# An antibody Fv against phosphoglycolate phosphatase

The target was phosphoglycolate phosphatase from Pseudomonadota: MTRIVFDLDGTLIDSAADVQGIANALLPPDQPPLTLAETRAFMGEGVPTFLQRMIAARGLDPEGYDTLHKGFLARYDTAVGQTTAYPGVAETLESLRAAGHRLGVCTNKPARPARAVLAHLGLAEYFDVMLGGDSLPQRKPDPAPLLAILANLGDTHALYVGDSETDAATAHAAAVPFLLFTEGYPKGPAEAIDCAGRFSRFAELPDLVAELG

The starting Fv, with heavy (HC) and light (LC) chains each numbered sequentially: VH: DVQLQESGPSLVKPSQTLSLTCSVTGDFSKDEPWSWIRKFPGNRLEYMGYVFNPTFTNYNPSLKSRISITRDTSKNQYYLDLNSVTTEDTATYYCANGILKYWGQGTLVTVSA VL: DIVLTQSPATLSVTPGNSVSLSCRASQSIAITLHWYQQKSHESPRLLIKYRKQRASGIPSRFSGSGSGTDFTLSINSVETEDFGMYFCQQGVNRRFTFGGGTKLEIK

Folding the sequences together gives this model.
């Protein structure tokens, strides 16, 4: 039995289009909309960091942050309509559970929208525990949320699966082997990310887990 | 790439505190653990502990009452304090980054009267 | 703590021959075993991570294998620059330990 914890956005789900829609609904009408590429570049470190990056990229008044934050959160729970799981995710999660592994989610996405998207995609049933970005005082890359999830899943032989530098840093700080999904939202070159293994299709993951577990 | 350089005294008297600095330059990520490791005479390596941003620490339990690892990110510096040293703390001290990919050159510290 | 026992303590080899270095863990560490080389008057250098993955810039003559408690570093056709100390290391549950080392020396 291996404890396997997943990041959400850019790892299990491709959610950038829905986040883009939220951001563009909040921008003043005279500002250029965020592109999908910009949205991906701003994602991964939580809503406060996303908004700070958006404010900087569009030269918005920093005093407007609280209004943007409230508006973002108000839309986040329902913004699931353009979000899909990456190919093979559901089948892979089912296979890992059938092999006796225990699964969790560690995301900087707030817990309520994270639960909403997992329920919308029919993925919630595969996970024994999930922590969102507002579940603890600490967020990734601090190892605390990952360590808390792992303690709930049992003991020994843990893996963390993610797509970004933030996920790698979290795993390194927790001393947990990191598996990199290469088709998500990295900020820099994926080959520069230190990991125990890497994969581009979820169908590959059960074999990697068997090799590393 | 990252470059690490240890600095501090080469000679410390018993019962004193050993204080070392690791100075870091290059393409440096603050989101990696920063470790201290020492090598005793006879080539035995001992992992001492690490600090991670902002205040997470992990110390070797055998040193837990004597060790402090801290950081000043504005200066790109990481510090080791080892209290109440004895001659058995004579070793070459290294700082290292992340999953121990980058190591400093090491500094020999001798503890003697 | 998990104890890593390396054997042999010293291994004498003629350049061109192949060698294997052993690291045994006191309990299972799955595949979380790393290998370092330290040449005389140099800092340790990461060779192999996660039992078998060569670090960047490490020649293909170095390879690693094993799982659980028994791990091996193999050097195919030893070259003169390969002489020095070799250490294994693990970090399960953030309790990092090193093996006692194997000295590889010229026969």

Every structure and every effect of a swap was computed, and none was measured.

## Around the target's H172 and P143

Let's begin with HC I99->V/LC F96->L. Predicted affinity fell far below that of the template, meaning the best design so far, here the starting Fv. HC I99 in CDR-H3 had rested against the target's H172, and LC F96 in CDR-L3 against its A175. Both swaps trimmed hydrophobic bulk, but the variant could not be placed reliably, so their effects stayed unresolved.

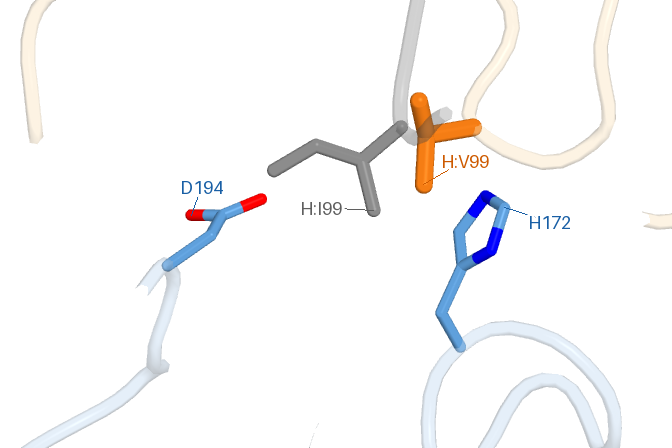
HC I99->V near H172 and D194, with the old side chain gray, the new one orange and target residues blue. Here and below, any dashes link polar atoms that lie close in one sampled model; the text counts only contacts that most of the models share.

With HC Y50->L/HC I99->T, the modelled interaction was likely much worse than the template's. HC Y50 in CDR-H2 had hydrogen-bonded to the backbone of target A173, which a leucine side chain cannot do, and threonine offered H172 less nonpolar surface. Again, no dependable binding arrangement emerged.

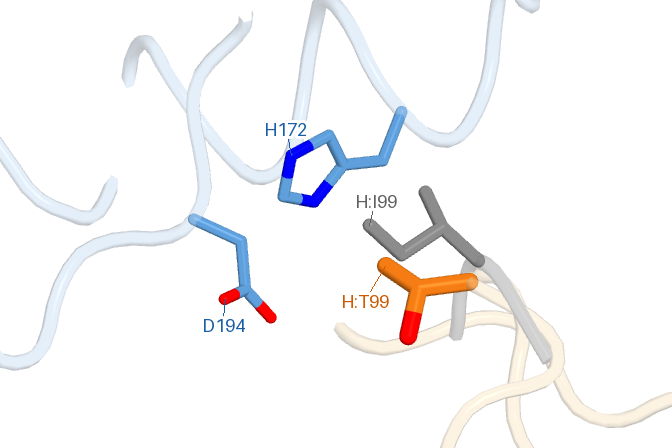
HC I99->T near target H172 and D194, with the variant laid onto the earlier pose.

Next came HC F56->L, predicted to bind more loosely. This CDR-H2 phenylalanine had spanned P143 and L147 on a target helix, whereas leucine reached only P143. HC P33 also lost target H172. The ring's reach probably mattered.

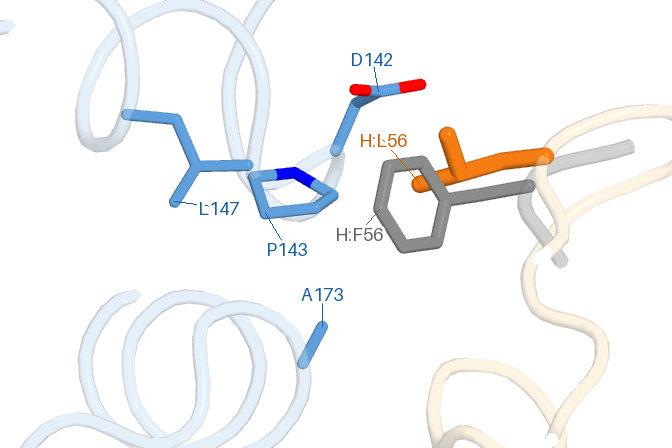
HC F56->L beside target P143 and L147.

## The light chain around the target's P177

The takeaway for LC I31->F/LC G91->N was that predicted binding improved, and this became the template. In CDR-L1, isoleucine had touched only target L212, while phenylalanine added L159, P177 and A196, a nonpolar cluster well suited to a ring. LC 91 merely grazed target A175 before and after, and HC D31 lost target P141. The ring was the plausible explanation, though it was never tried alone.

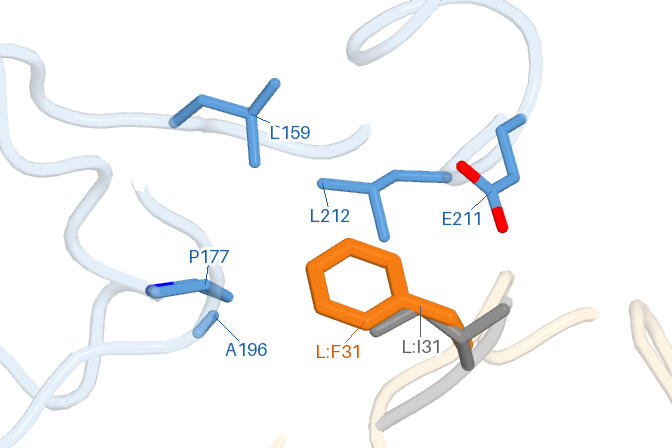
LC I31->F among target L159, P177, A196 and L212.

For LC Y50->L/LC R94->I, expected affinity declined steeply. LC Y50 in CDR-L2 had covered target P177 and A196, and LC R94 in CDR-L3 had lain along L147, A174 and A175. Shorter, branched side chains may have failed to span those surfaces, but the complex was too uncertain to tell.

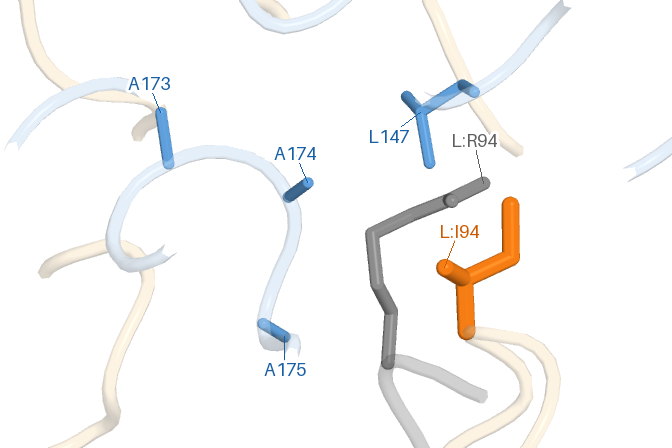
LC R94->I near target L147, A174 and A175.

LC Y50->H/LC K52->H/LC F96->L also looked far worse than the template in the prediction. It put smaller side chains where rings had met target P177, A196 and A175. It also replaced the lysine paired with target E211 by a mostly neutral histidine. No trustworthy placement remained to separate these effects.

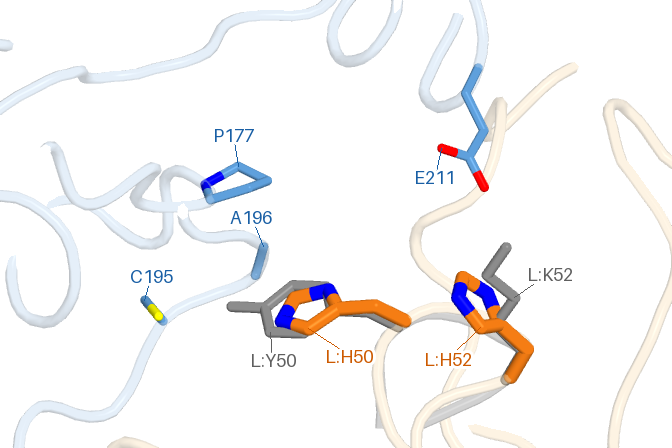
LC Y50->H/LC K52->H near target P177, A196 and E211, with the variant laid onto the earlier pose.

LC T32->Y/LC K49->R/LC Y50->W probably loosened binding, by the computation. LC Y32 went beyond threonine's glancing contact with target P177, packing against it and H157 and hydrogen-bonding to the A158 backbone. LC W50 added target V176, and the heavy chain gained contacts too.

However, framework residue LC K49 had formed a salt bridge with target D194, and arginine did not preserve it. LC F31 also lost target A196, and HC P33 lost H172. Those losses may have outweighed the additions.

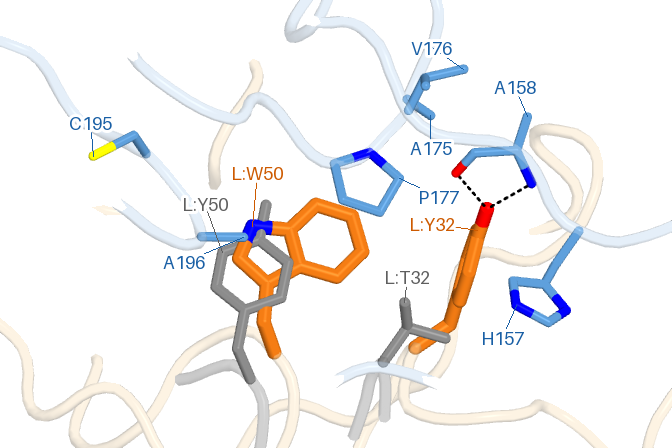
LC Y50->W/LC T32->Y near target H157, A158, V176, P177 and A196.

## CDR-H2 and the contacts across both chains

For HC F52->Y/HC F56->D/LC I29->G, predicted binding deteriorated sharply. The two phenylalanines had together covered target P141, P143, L147 and A173, while LC I29 only brushed H157. A hydroxyl and a charge plausibly suited that nonpolar patch poorly, and glycine may have relaxed CDR-L1. The variant's position was too uncertain to check either idea.

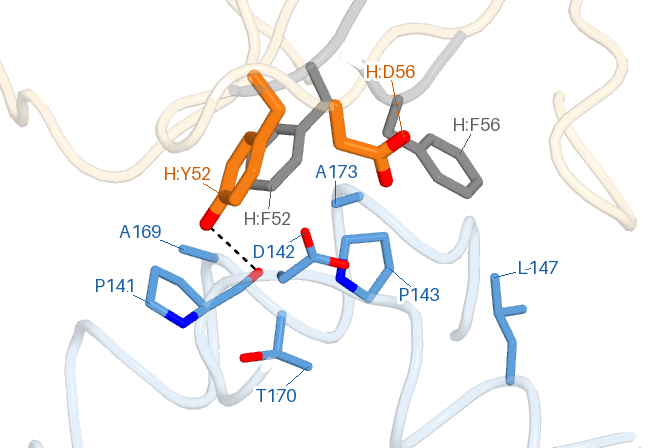
HC F52->Y/HC F56->D near target P141, P143, L147 and A173.

HC F56->R/LC T32->V/LC Q53->L brought a large decline in computed affinity. The Fv shifted, and HC R56 formed a salt bridge with target D207 instead of covering P143 and L147. LC V32 skimmed target A196 and L212 rather than P177. LC L53 lost glutamine's hydrogen bond to the A196 backbone, and LC F31 left A196 too. The new charge pair apparently could not compensate.

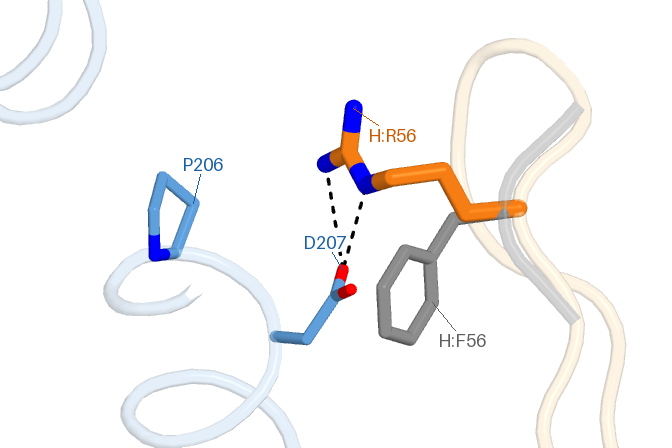
HC F56->R near target P206 and D207, with the old binder laid onto the new pose.

With HC I99->L/LC Q53->M/LC F96->H, the modelled interaction was likely better, and all three swaps entered the template. HC I99 had by then only grazed target H172 and D194, whereas leucine packed against both. In CDR-L2, methionine exchanged the backbone hydrogen bond for packing on target A196. LC H96 touched target A175 more lightly than phenylalanine had.

Elsewhere, HC N53 gained a hydrogen bond to target D142, HC F52 also reached D142, and HC D31 regained P141, although HC P33 lost H172. Closer packing may have helped, but no swap could claim the gain alone.

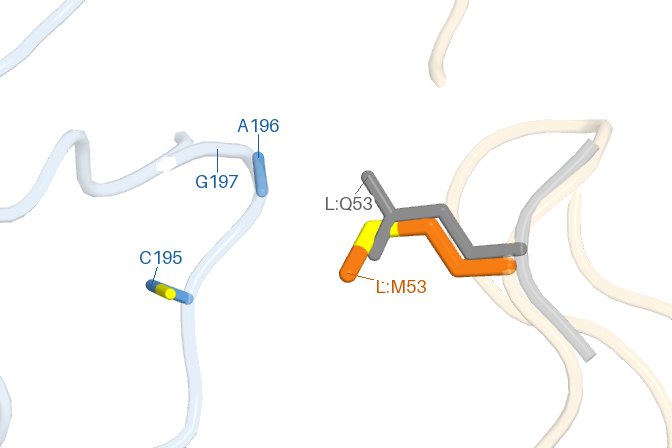
LC Q53->M beside target C195, A196 and G197.

## The loops facing the target's H157, P141 and D194

Now consider LC A30->G, predicted to be looser than the template. Alanine's methyl group had sat against target H157, which glycine scarcely reached, and the distant bond from HC N53 to target D142 disappeared. Lost packing or a more flexible CDR-L1 could explain this.

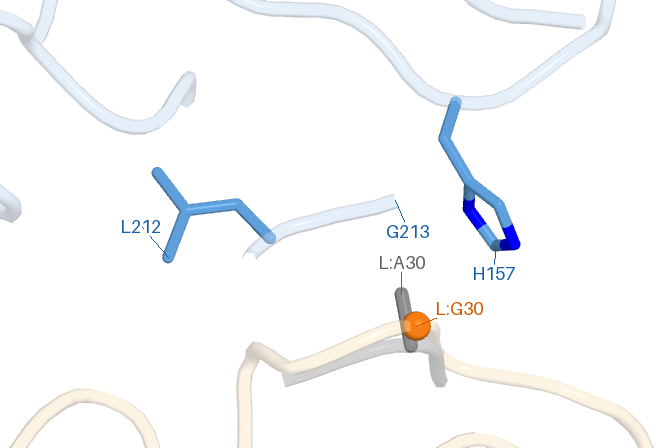
LC A30->G near target H157, L212 and G213.

For HC F52->S/LC N93->Q, the message was that expected binding deteriorated. The ring had covered target P141, D142, P143 and A173, while serine just brushed P141 and A173. LC 93 lost its faint contact with target R3, and HC N53 lost its bond to D142. HC E32 gained contacts with target A169 and H172, including a hydrogen bond, but these seemingly did not replace the ring.

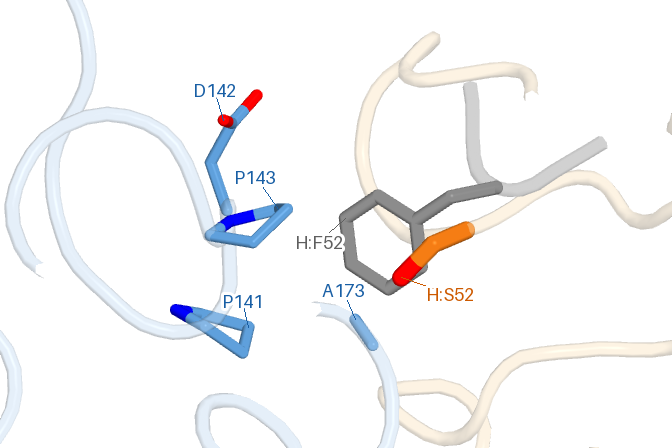
HC F52->S near target P141, D142, P143 and A173.

LC M53->Q/LC H96->P left predicted affinity far below the template's. Glutamine restored the hydrogen bond to the target's A196 backbone in place of methionine's packing. Proline lost the light contact with target A175, and HC N53 again let go of D142. These modest changes hardly explained so large a fall, though proline may have distorted CDR-L3.

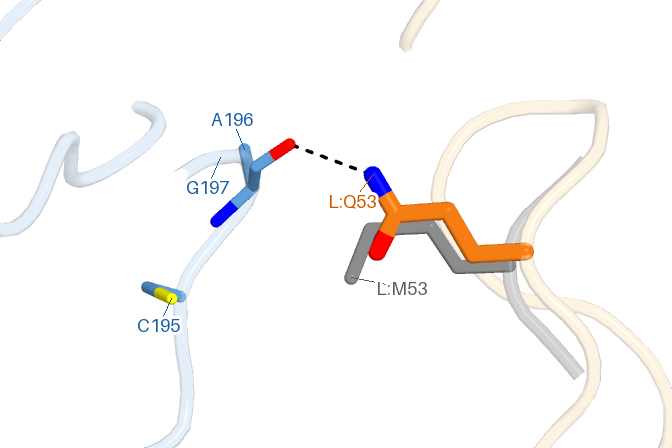
LC M53->Q beside target C195, A196 and G197.

HC L99->Y/LC A30->W/LC R94->G was computed as likely worse. Tryptophan extended alanine's H157 contact to target T2, L159, L212 and G213, and hydrogen-bonded to the L212 backbone. But HC Y99 kept only target H172, HC K101 lost its salt bridge with D194, and LC G94 gave up arginine's packing on L147, A174 and A175. Any benefit from tryptophan could have been masked.

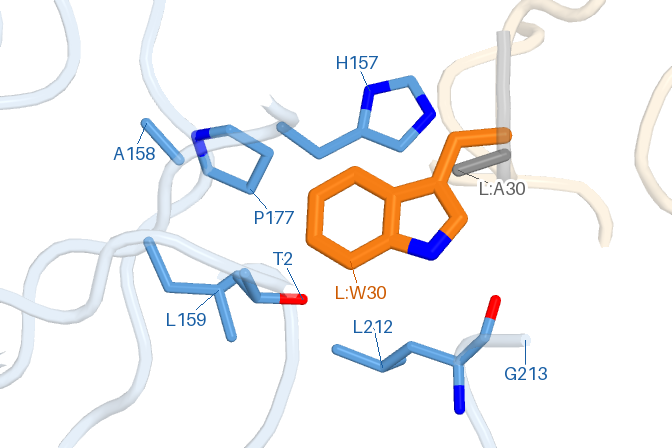
LC A30->W among target T2, H157, L159, L212 and G213.

Then HC D31->N, which was predicted to bind more tightly and became the template. In CDR-H1, aspartate had packed against target P141, while asparagine only skimmed P141 and A169. The salt bridge from HC K101 to target D194 also vanished. The contacts did not explain the gain, although removing a negative charge near target D142 might have helped.

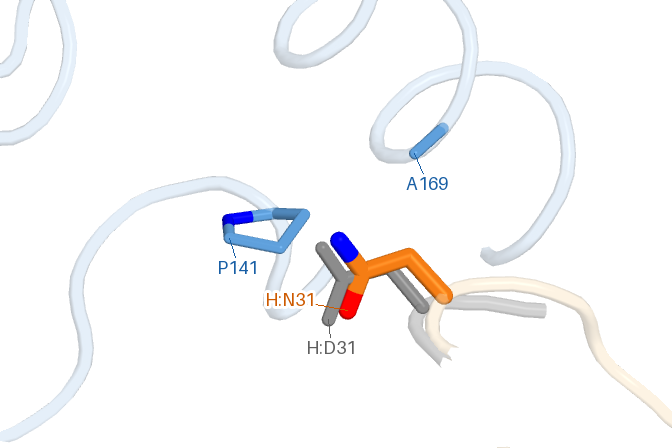
HC D31->N near target P141 and A169.

The takeaway for HC K101->I was that modelled binding deteriorated. Neither side chain held a steady target contact from this CDR-H3 position. Lysine may have offered longer-range attraction to target D194, or supported the loop.

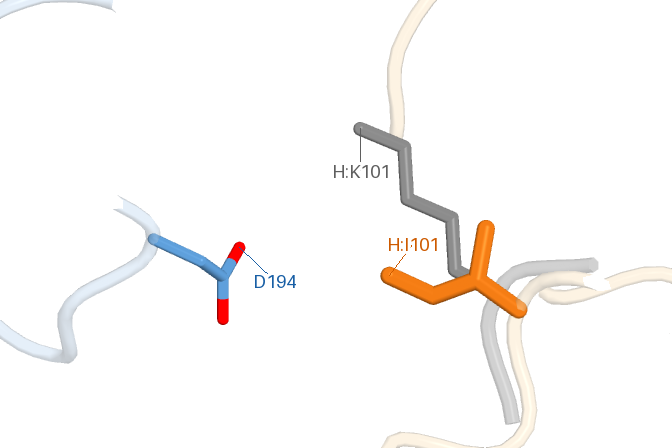
HC K101->I near target D194.

## What this surface favored

The best design carried HC D31->N/HC I99->L and LC I31->F/LC Q53->M/LC G91->N/LC F96->H. Its predicted binding was far better than the starting Fv's, with a confidently modelled interface.

Its sequence was: VH: DVQLQESGPSLVKPSQTLSLTCSVTGDFSKNEPWSWIRKFPGNRLEYMGYVFNPTFTNYNPSLKSRISITRDTSKNQYYLDLNSVTTEDTATYYCANGLLKYWGQGTLVTVSA VL: DIVLTQSPATLSVTPGNSVSLSCRASQSIAFTLHWYQQKSHESPRLLIKYRKMRASGIPSRFSGSGSGTDFTLSINSVETEDFGMYFCQQNVNRRHTFGGGTKLEIK

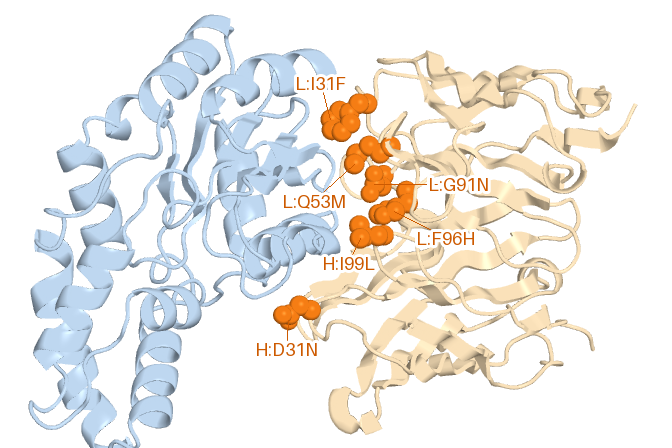
The whole final complex, with the target pale blue, the binder pale orange and side chains that differ from the start as orange spheres.

The predictions favored aromatic rings over the target's nonpolar patches: HC F52 and HC F56 across P141, P143, L147 and A173, and LC F31 and LC Y50 across L159, P177, A196 and L212. The favored design also placed aliphatic HC L99 against target H172 and D194, LC M53 against A196, and the long LC R94 along L147, A174 and A175.

Its polar anchors were HC Y50 to the target's A173 backbone, LC K49 to D194, and LC R51 and LC K52 to E211. Single swaps supported phenylalanine over leucine at HC 56, alanine over glycine at LC 30, asparagine over aspartate at HC 31, and lysine over isoleucine at HC 101.

Although much of the evidence came from combined swaps, the predictions argued against shrinking or charging the CDR-H2 rings, putting proline at LC 96, and gaining new contacts at the expense of established ones.